# Fitting a nanobody to an SCP2 domain

The starting design is a 120-residue nanobody that sits with its CDR3 loop against a largely helical, methionine-rich surface of its target, an SCP2 domain-containing protein. All structures and binding effects described here are computed, not measured.

Target sequence: MTTVADIVSTMKSKFNASAAAGLDLVFQFNIEDGDNHYLVVKDGTCEVVQGDAENPNVTLIMDSETLKGITSGETDGMQAFMAGKLRAEGDMMLAMKLGELFPV

Starting nanobody: QVQLQESGGGLVQPGGSLRLSCAASGFTFSDYAMSWVRQAPGEGREWVSSISSDGTNTYYADSVKGRFTIARDNVKNTLYLLMDSLKSDDTAVYYCARDKRGSFFYLESWGQGTQVTVSS

The two are predicted to dock like this:
């Protein structure tokens, strides 16, 4: 059984630290059928925190199945966004850094 | 090798219209979602619009909804952006980008872009 925490841990394990140089960003993941998490990406590091950030730069909304598919490479993130399975609020260009920060 | 070549920019007055084109080669165009991204002088890049690989789904930034239309012709391997009701805030270099398949969002710009200038 795969939990949202397991999925986010797998996502963190793929973190591209070199792509995060000079960044100071908070990505909120609102999971429709599980616990929310946020990622703090700062100066080449990535910290995962369960819960809700106070002032995230961008918020991503999806269910756990969609998150699992994206992090495993089985679901294309842009196609999920176009299908409405992934929604984004806030700075969309910052949301588009996720593919570089967490490649599959 | 992947090549994207934008064209159709120009000088236009507020309220005017332009149609941008992006000629694609070096890959199977119909397999990829495509996007338009713009960059105003002295600013970062701003996502404008995206379209699914078969053209059935379109998305727009709030700043352009109702004014811009993204389209593609998978026979001619060409991406389009029809821009209506142009405003000075739309002044930018416009780039087309191919979605890199995989993880979350990942867009690349190729080529030199096409300049759109909206001024009276």
């Amino acid at each position: 059984m795969t939990t949202v925490a397991d999925i986010v841990s797998t996502m963190k394990s793929k973190f591209n630290a070199s792509a995060a140089a000079g960044l100071d960003l908070v990505f909120q993941f609102n999971i429709e059928d599980g616990d929310n998490h946020y990622l703090v990406v700062k100066d080449g590091t990535c910290e995962v925190v369960q819960g809700d950030a106070e002032n995230p730069n961008v918020t991503l909304i999806m269910d756990s199945e969609t998150l699992k598919g994206i992090t495993s490479g089985e679901t294309d993130g842009m196609q999920a966004f176009m299908a409405g399975k992934l929604r984004a609020e806030g700075d969309m260009m910052l949301a588009m850094k996720l593919g570089e920060l967490f490649p599959v | 090798q992947v090549q994207l070549q934008e064209s159709g920019g120009g000088l236009v007055q507020p309220g005017g219209s332009l149609r941008l084109s992006c000629a694609a080669s070096g890959f199977t165009f119909s397999d990829y979602a495509m996007s338009w991204v713009r960059q105003a002088p002295g600013e970062g890049r701003e996502w404008v619009s995206s379209i699914s690989s078969d053209g059935t789904n379109t998305y727009y930034a709030d700043s352009v909804k109702g004014r811009f239309t993204i389209a593609r012709d998978n026979v001619k391997n060409t991406l389009y952006l029809l821009m209506d009701s142009l405003k000075s805030d739309d002044t930018a270099v416009y780039y087309c980008a191919r979605d890199k398949r995989g993880s979350f969002f990942y867009l690349e710009s190729w080529g030199q872009g096409t300049q759109v200038t909206v001024s009276s």

In CDR3, Phe104 rests against the target's Met11, Phe29, Ile70 and Leu98, while Phe105 lies among its Met78, Phe81, Leu86, Met92, Ala95 and Met96. The loop's backbone forms hydrogen bonds with target Asp76, Gly77 and Gly99. Alongside, Tyr59 of CDR2 meets target Phe81 and Met82, and the framework's Trp47 covers target Phe81, Met92, Met93 and Met96.

Each step makes one or more substitutions in the parent, the best design up to that point.

## CDR3 along the methionine-rich helices

Step 1, L107R, is predicted to diminish binding. The binder's Leu107 leans on target Met96, a pairing of nonpolar side chains. Arginine brings a charge to that spot, probably a poor match, though the variant cannot be placed reliably enough to show its contacts.

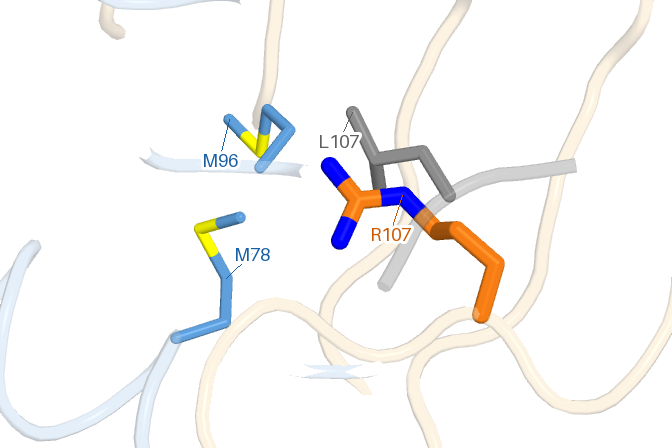
L107R beside target Met78 and Met96, with the old side chain in gray, the new one in orange and target residues in blue. In every panel, a dashed line is a polar contact in that particular model; the text goes by what most predictions agree on, which may be fewer bonds.

Step 2 tries F105V, which comes out behind in the prediction. The binder's Phe105 spans the hydrophobic patch between target Met78 and Met96, and with valine the model finds no convincing arrangement. Valine is short and branches next to the backbone, so it may not reach far enough.

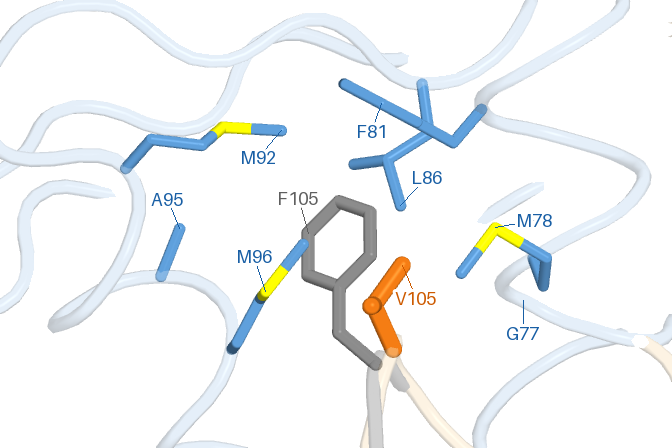
F105V among target Met78, Phe81, Leu86 and Met96.

Step 3 combines S50I, G102R and L107F, and predicted binding is reduced. In the parent, Ser50 of CDR2 grazes target Met78 and Met82, the Gly102 backbone bonds to target Asp76, and Leu107 touches target Met96. All three replacements add bulk, but without a dependable structure, crowding is only a guess.

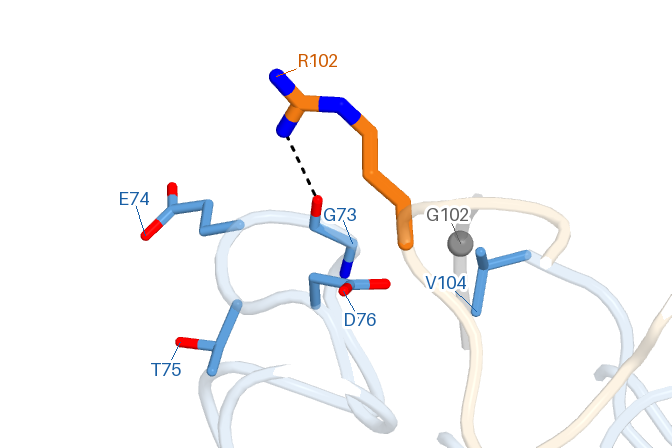
G102R near the target loop from Gly73 to Asp76.

In step 4, F104M, Y106I and L107W together are predicted to be damaging. They remove the ring lying against target Ile70 and Leu98, remove another beside target Gly99 and Glu100, and put a large one next to target Met96. The resulting placement is uncertain, and no single substitution can be blamed.

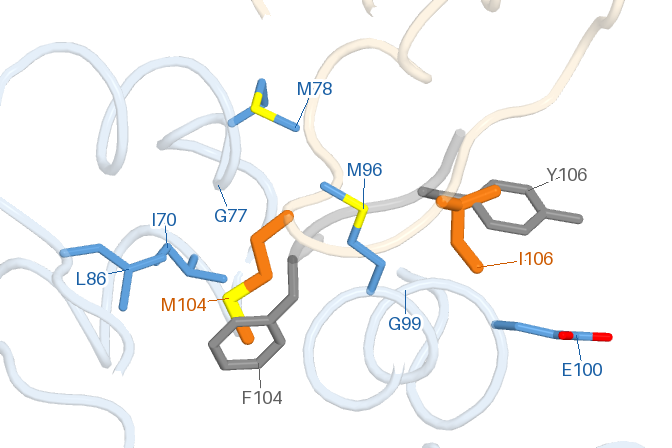
F104M and Y106I, laid onto the parent's pose, with target Ile70, Met78, Gly99 and Glu100.

Step 5, F105L, is predicted to boost binding and becomes the parent. Leucine gives up target Met92 but keeps Met78, Phe81, Leu86, Ala95 and Met96, along with the backbone hydrogen bond to target Gly99. The binder's Trp110 also picks up target Met93. The site apparently needs no aromatic ring, and leucine, a carbon longer than valine, may supply the reach that valine lacks.

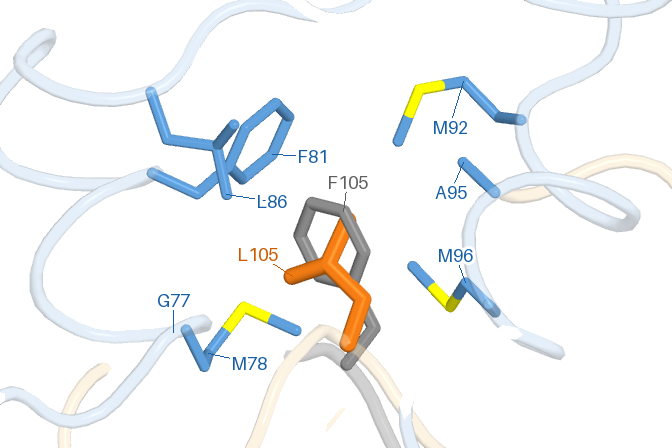
F105L surrounded by target Met78, Phe81, Leu86, Met92, Ala95 and Met96.

With Y106K in step 6, predicted binding is reduced. The binder's Tyr106 lies against target Gly99 and Glu100, so lysine might be expected to pair with the glutamate. The variant has no well-defined binding mode, however, and the contacts offer no explanation.

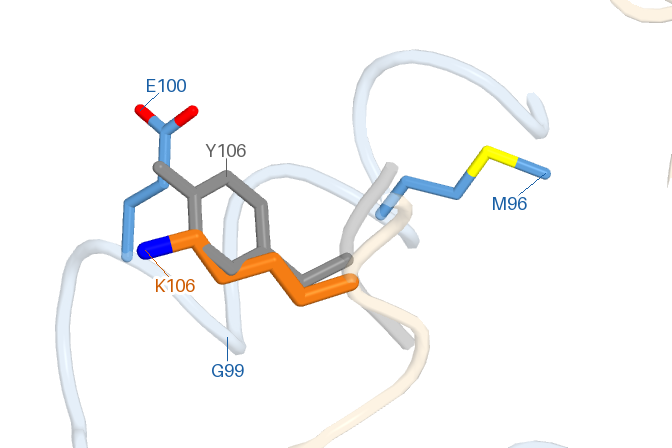
Y106K next to target Met96, Gly99 and Glu100.

Step 7 introduces D99H, which comes out ahead in the prediction and is kept. The binder's Asp99 touches target Met78 and, in the starting structure, sits near the like charge of target Asp76. Histidine holds on to Met78 and adds target Met96. Less repulsion and broader packing plausibly outweigh what Leu105 loses: its contact with target Ala95 and its backbone bond to target Gly99.

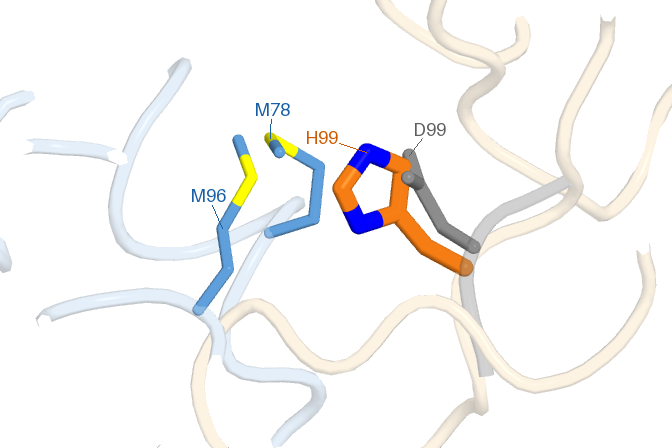
D99H with target Met78 and Met96.

## CDR1, CDR2 and the middle of CDR3

Step 8, D31N, leaves predicted binding essentially unchanged and is not carried forward. Neither aspartate nor asparagine at this CDR1 position makes lasting contact with the target, so the charge is probably too remote to matter.

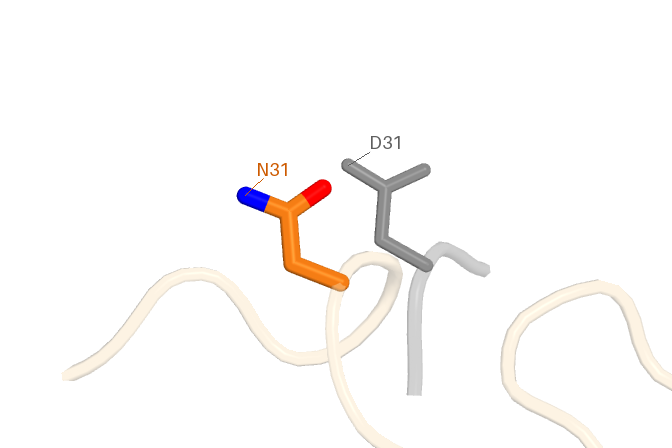
D31N, with no target residue close enough to draw.

Step 9 makes L105Y, and predicted binding is sharply reduced. The binder's Leu105 nestles among target Met78, Phe81, Leu86 and Met96, whereas the tyrosine variant cannot be positioned with confidence. Since phenylalanine fits here in the starting design, a likely problem is the hydroxyl, which adds length and is costly to bury without a partner.

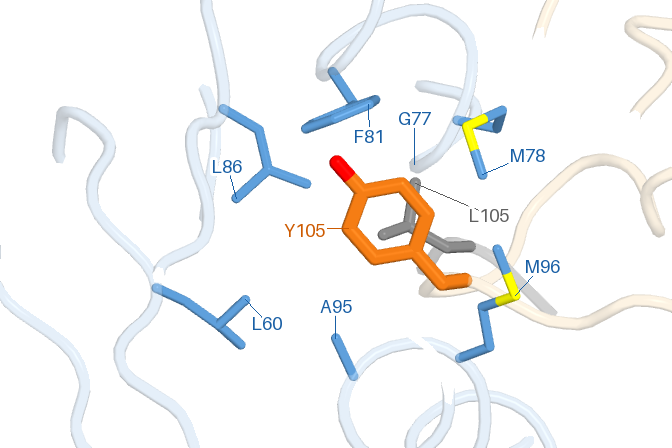
L105Y among target Met78, Phe81, Leu86 and Met96.

Step 10 groups K100Y, R101K and G102D, and falls far behind in the prediction. The parent's Lys100 and Arg101 brush target Asp76, to which the Gly102 backbone bonds. Removing a positive charge and adding a negative one near that aspartate could cause repulsion, but there is no trustworthy structure to confirm this or separate the substitutions.

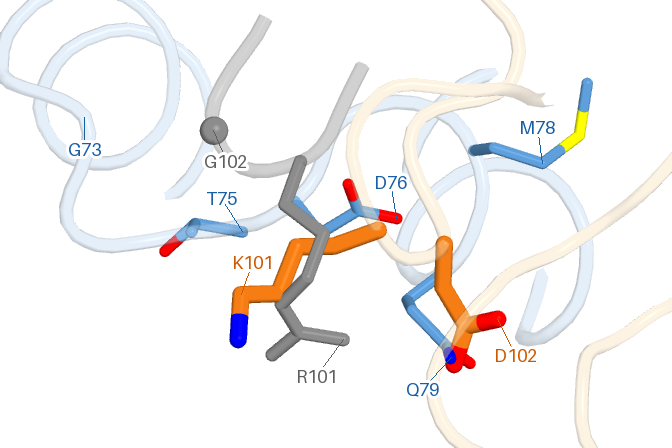
G102D and R101K, laid onto the parent's pose, near target Gly73, Thr75, Asp76 and Gln79.

S103Y, in step 11, is predicted to be tolerated, with no clear gain. Like serine, tyrosine bonds through its backbone to target Gly77, and it also reaches target Pro103 and Val104. The binder's Leu105 regains its contacts with target Ala95 and Gly99. Extra contacts alone evidently need not improve a design, and the parent keeps serine.

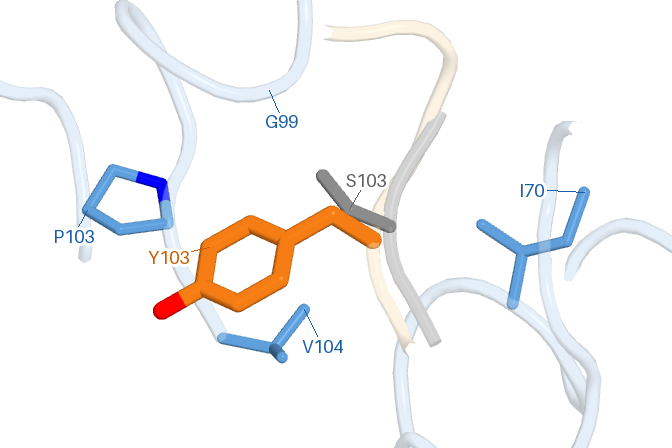
S103Y beside target Ile70, Gly99, Pro103 and Val104.

Step 12 brings N57R, R101I and Y106S, and predicted binding stays about level. Arg57 in CDR2 retains asparagine's contact with target Met82 and adds a hydrogen bond to its backbone. Ile101, like the arginine it replaces, only skims target Asp76. Ser106 trades tyrosine's packing for hydrogen bonds to the backbone of target Met96 and Gly99. These effects may be small or may cancel, and none of the substitutions is kept.

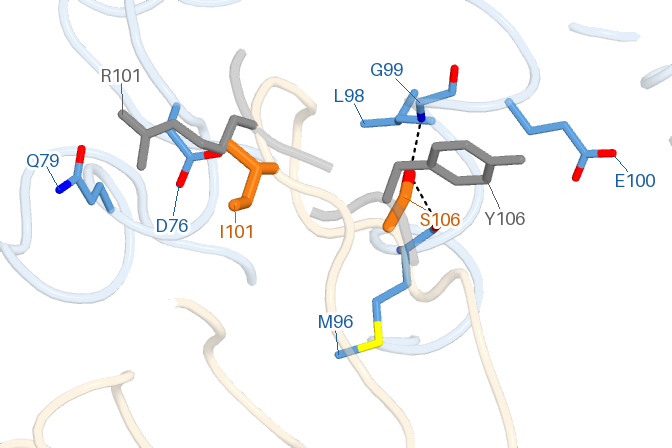
Y106S and R101I with target Asp76, Met96, Gly99 and Glu100.

## The pocket around binder position 104 and its rim

Step 13, F104W, is predicted to boost binding greatly and gives a new parent. Phenylalanine here touches target Met11, Phe29, Ile70, Thr71 and Leu98. Tryptophan keeps all but Thr71, adds target Met62, Leu67, Leu86 and Gly99, and forms a backbone hydrogen bond with target Met78. Its larger ring system seems to fill a hydrophobic pocket between the target's helices and strands more completely.

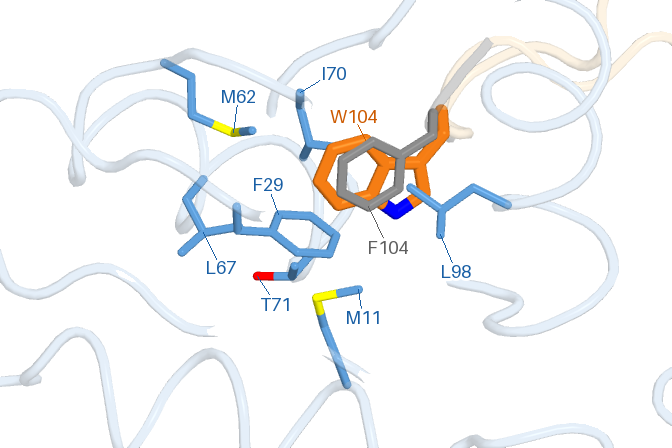
F104W among target Met11, Phe29, Met62, Leu67, Ile70, Thr71 and Leu98.

Step 14 joins H99Y, G102I and Y106K, a set predicted to be severely damaging. Tyr99 touches the same methionines as histidine, and Ile102 adds packing against target Gly73 and Asp76. Lys106 loses tyrosine's contact with target Glu100, while Trp104 loses target Gly99. Step 6 makes the lysine a suspect, but these modest shifts do not explain so large a drop.

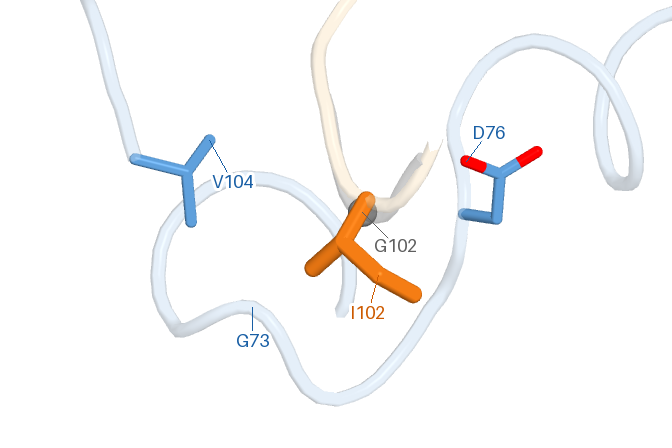
G102I near target Gly73, Asp76 and Val104.

In step 15, Y106E is predicted to be advantageous and is carried forward. Glutamate keeps tyrosine's contact with target Gly99 but not with Glu100, and the binder's Trp104 gains target Thr71. Set against lysine, this suggests a preference for negative charge at binder position 106. With a target glutamate nearby, the local contacts do not account for it.

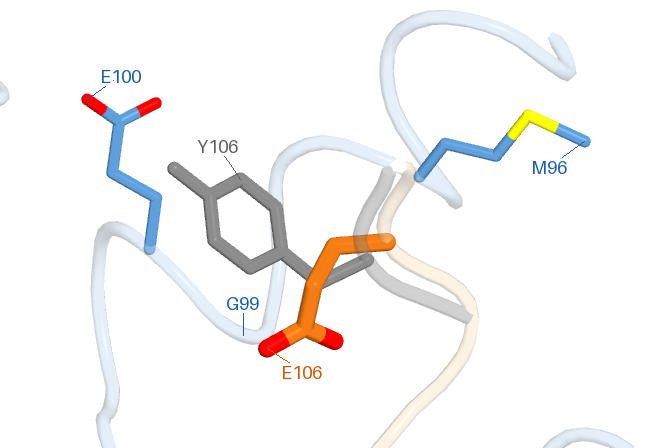
Y106E next to target Met96, Gly99 and Glu100.

Step 16 applies G102R, S103G and L107P, and predicted binding is reduced. Arg102 bonds to the backbone of target Gly73, but glycine's bond to target Asp76 is gone. Gly103 still bonds to target Gly77, and Pro107 still touches target Met96. Glycine loosens a backbone and proline constrains it, so altered loop geometry may contribute.

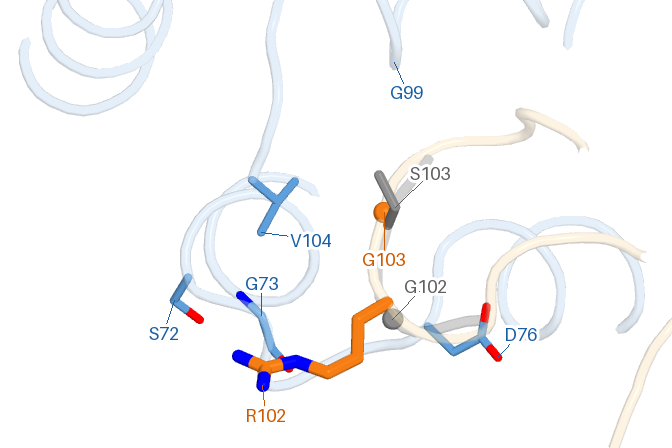
S103G and G102R with target Ser72, Gly73, Asp76 and Val104.

Step 17, W104Y, comes out behind in the prediction. Tyrosine preserves the backbone bond to target Met78 and picks up target Val104, but loses target Phe29, Met62, Leu67, Leu86 and Gly99. The smaller, more polar ring appears to leave the strand side of the pocket unfilled.

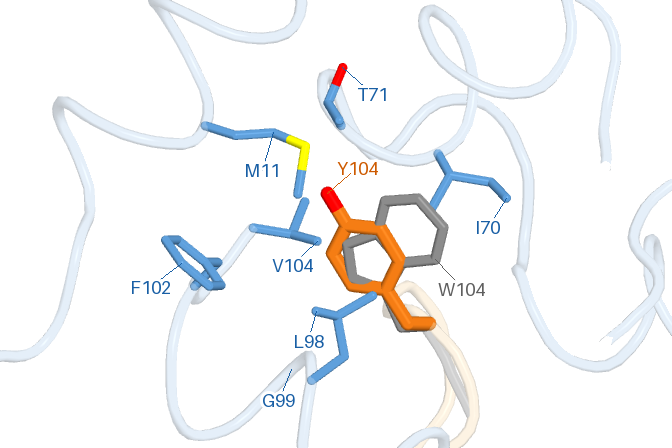
W104Y among target Met11, Ile70, Thr71, Leu98 and Val104.

The reversion W104F, in step 18, is predicted to diminish binding steeply. Phenylalanine lets go of target Met62, Leu86 and Gly99, although the binder's Glu106 now touches target Glu100. The backbone bond to target Met78 survives, which points to side-chain packing as the source of tryptophan's advantage.

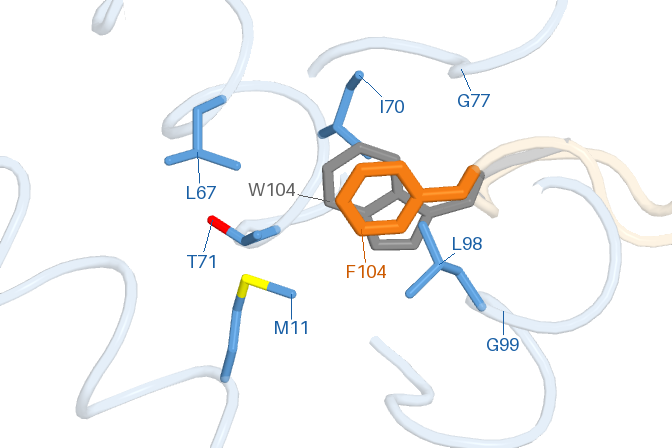
W104F among target Met11, Leu67, Ile70, Thr71 and Leu98.

Step 19 combines N57T, T58A and G102R, and predicted binding is improved, so all three are kept. In CDR2, Thr57 rests on target Met82 as asparagine does, and position 58 has no persistent contact before or after. Arg102 bonds to the backbone of target Gly73 while retaining the bond to target Asp76 that is lost in step 16. Holding both may help, but G102R also appears in two losing combinations and is never tested alone.

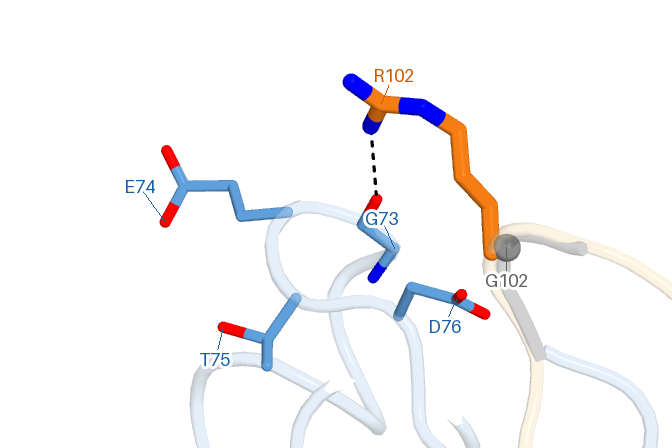
G102R beside target Gly73, Glu74, Thr75 and Asp76.

## The interface as a whole

The best design is the product of step 19. It carries N57T, T58A, D99H, G102R, F104W, F105L and Y106E, and comes out far ahead of the start in the prediction.

Final nanobody: QVQLQESGGGLVQPGGSLRLSCAASGFTFSDYAMSWVRQAPGEGREWVSSISSDGTTAYYADSVKGRFTIARDNVKNTLYLLMDSLKSDDTAVYYCARHKRRSWLELESWGQGTQVTVSS

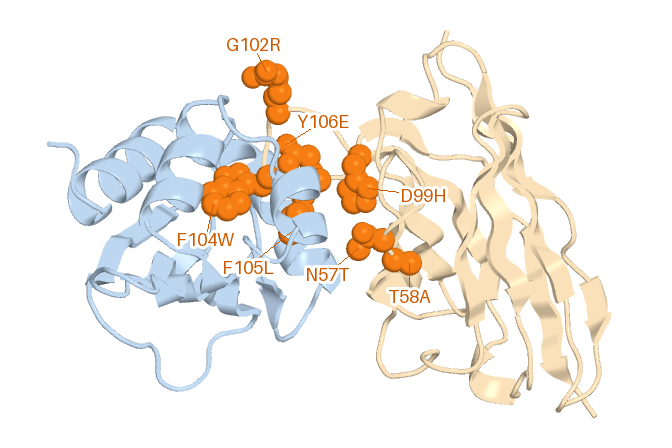
The final complex, with the target in pale blue, the binder in pale orange and side chains that differ from the start as orange spheres.

The predictions favor two neighboring hydrophobic anchors in CDR3, each sized to its site. Binder position 104 does best with tryptophan, which reaches target Phe29, Met62 and Leu86 in the pocket. Position 105 does best with leucine, set against target Met78, Phe81, Leu86 and Met96. Around them, the binder's Trp47, Tyr59 and Leu107 cover the methionine-rich helices, and the CDR3 backbone hydrogen-bonds to target Asp76, Gly77 and Met78.

On the binder's flanks, the predictions prefer histidine to aspartate at 99, and glutamate to tyrosine or lysine at 106. Arginine at 102 is supported only in combination with the substitutions at 57 and 58. They argue against a smaller ring at 104, valine or tyrosine at 105 and arginine at 107. More tentatively, they also discourage negative charge close to target Asp76.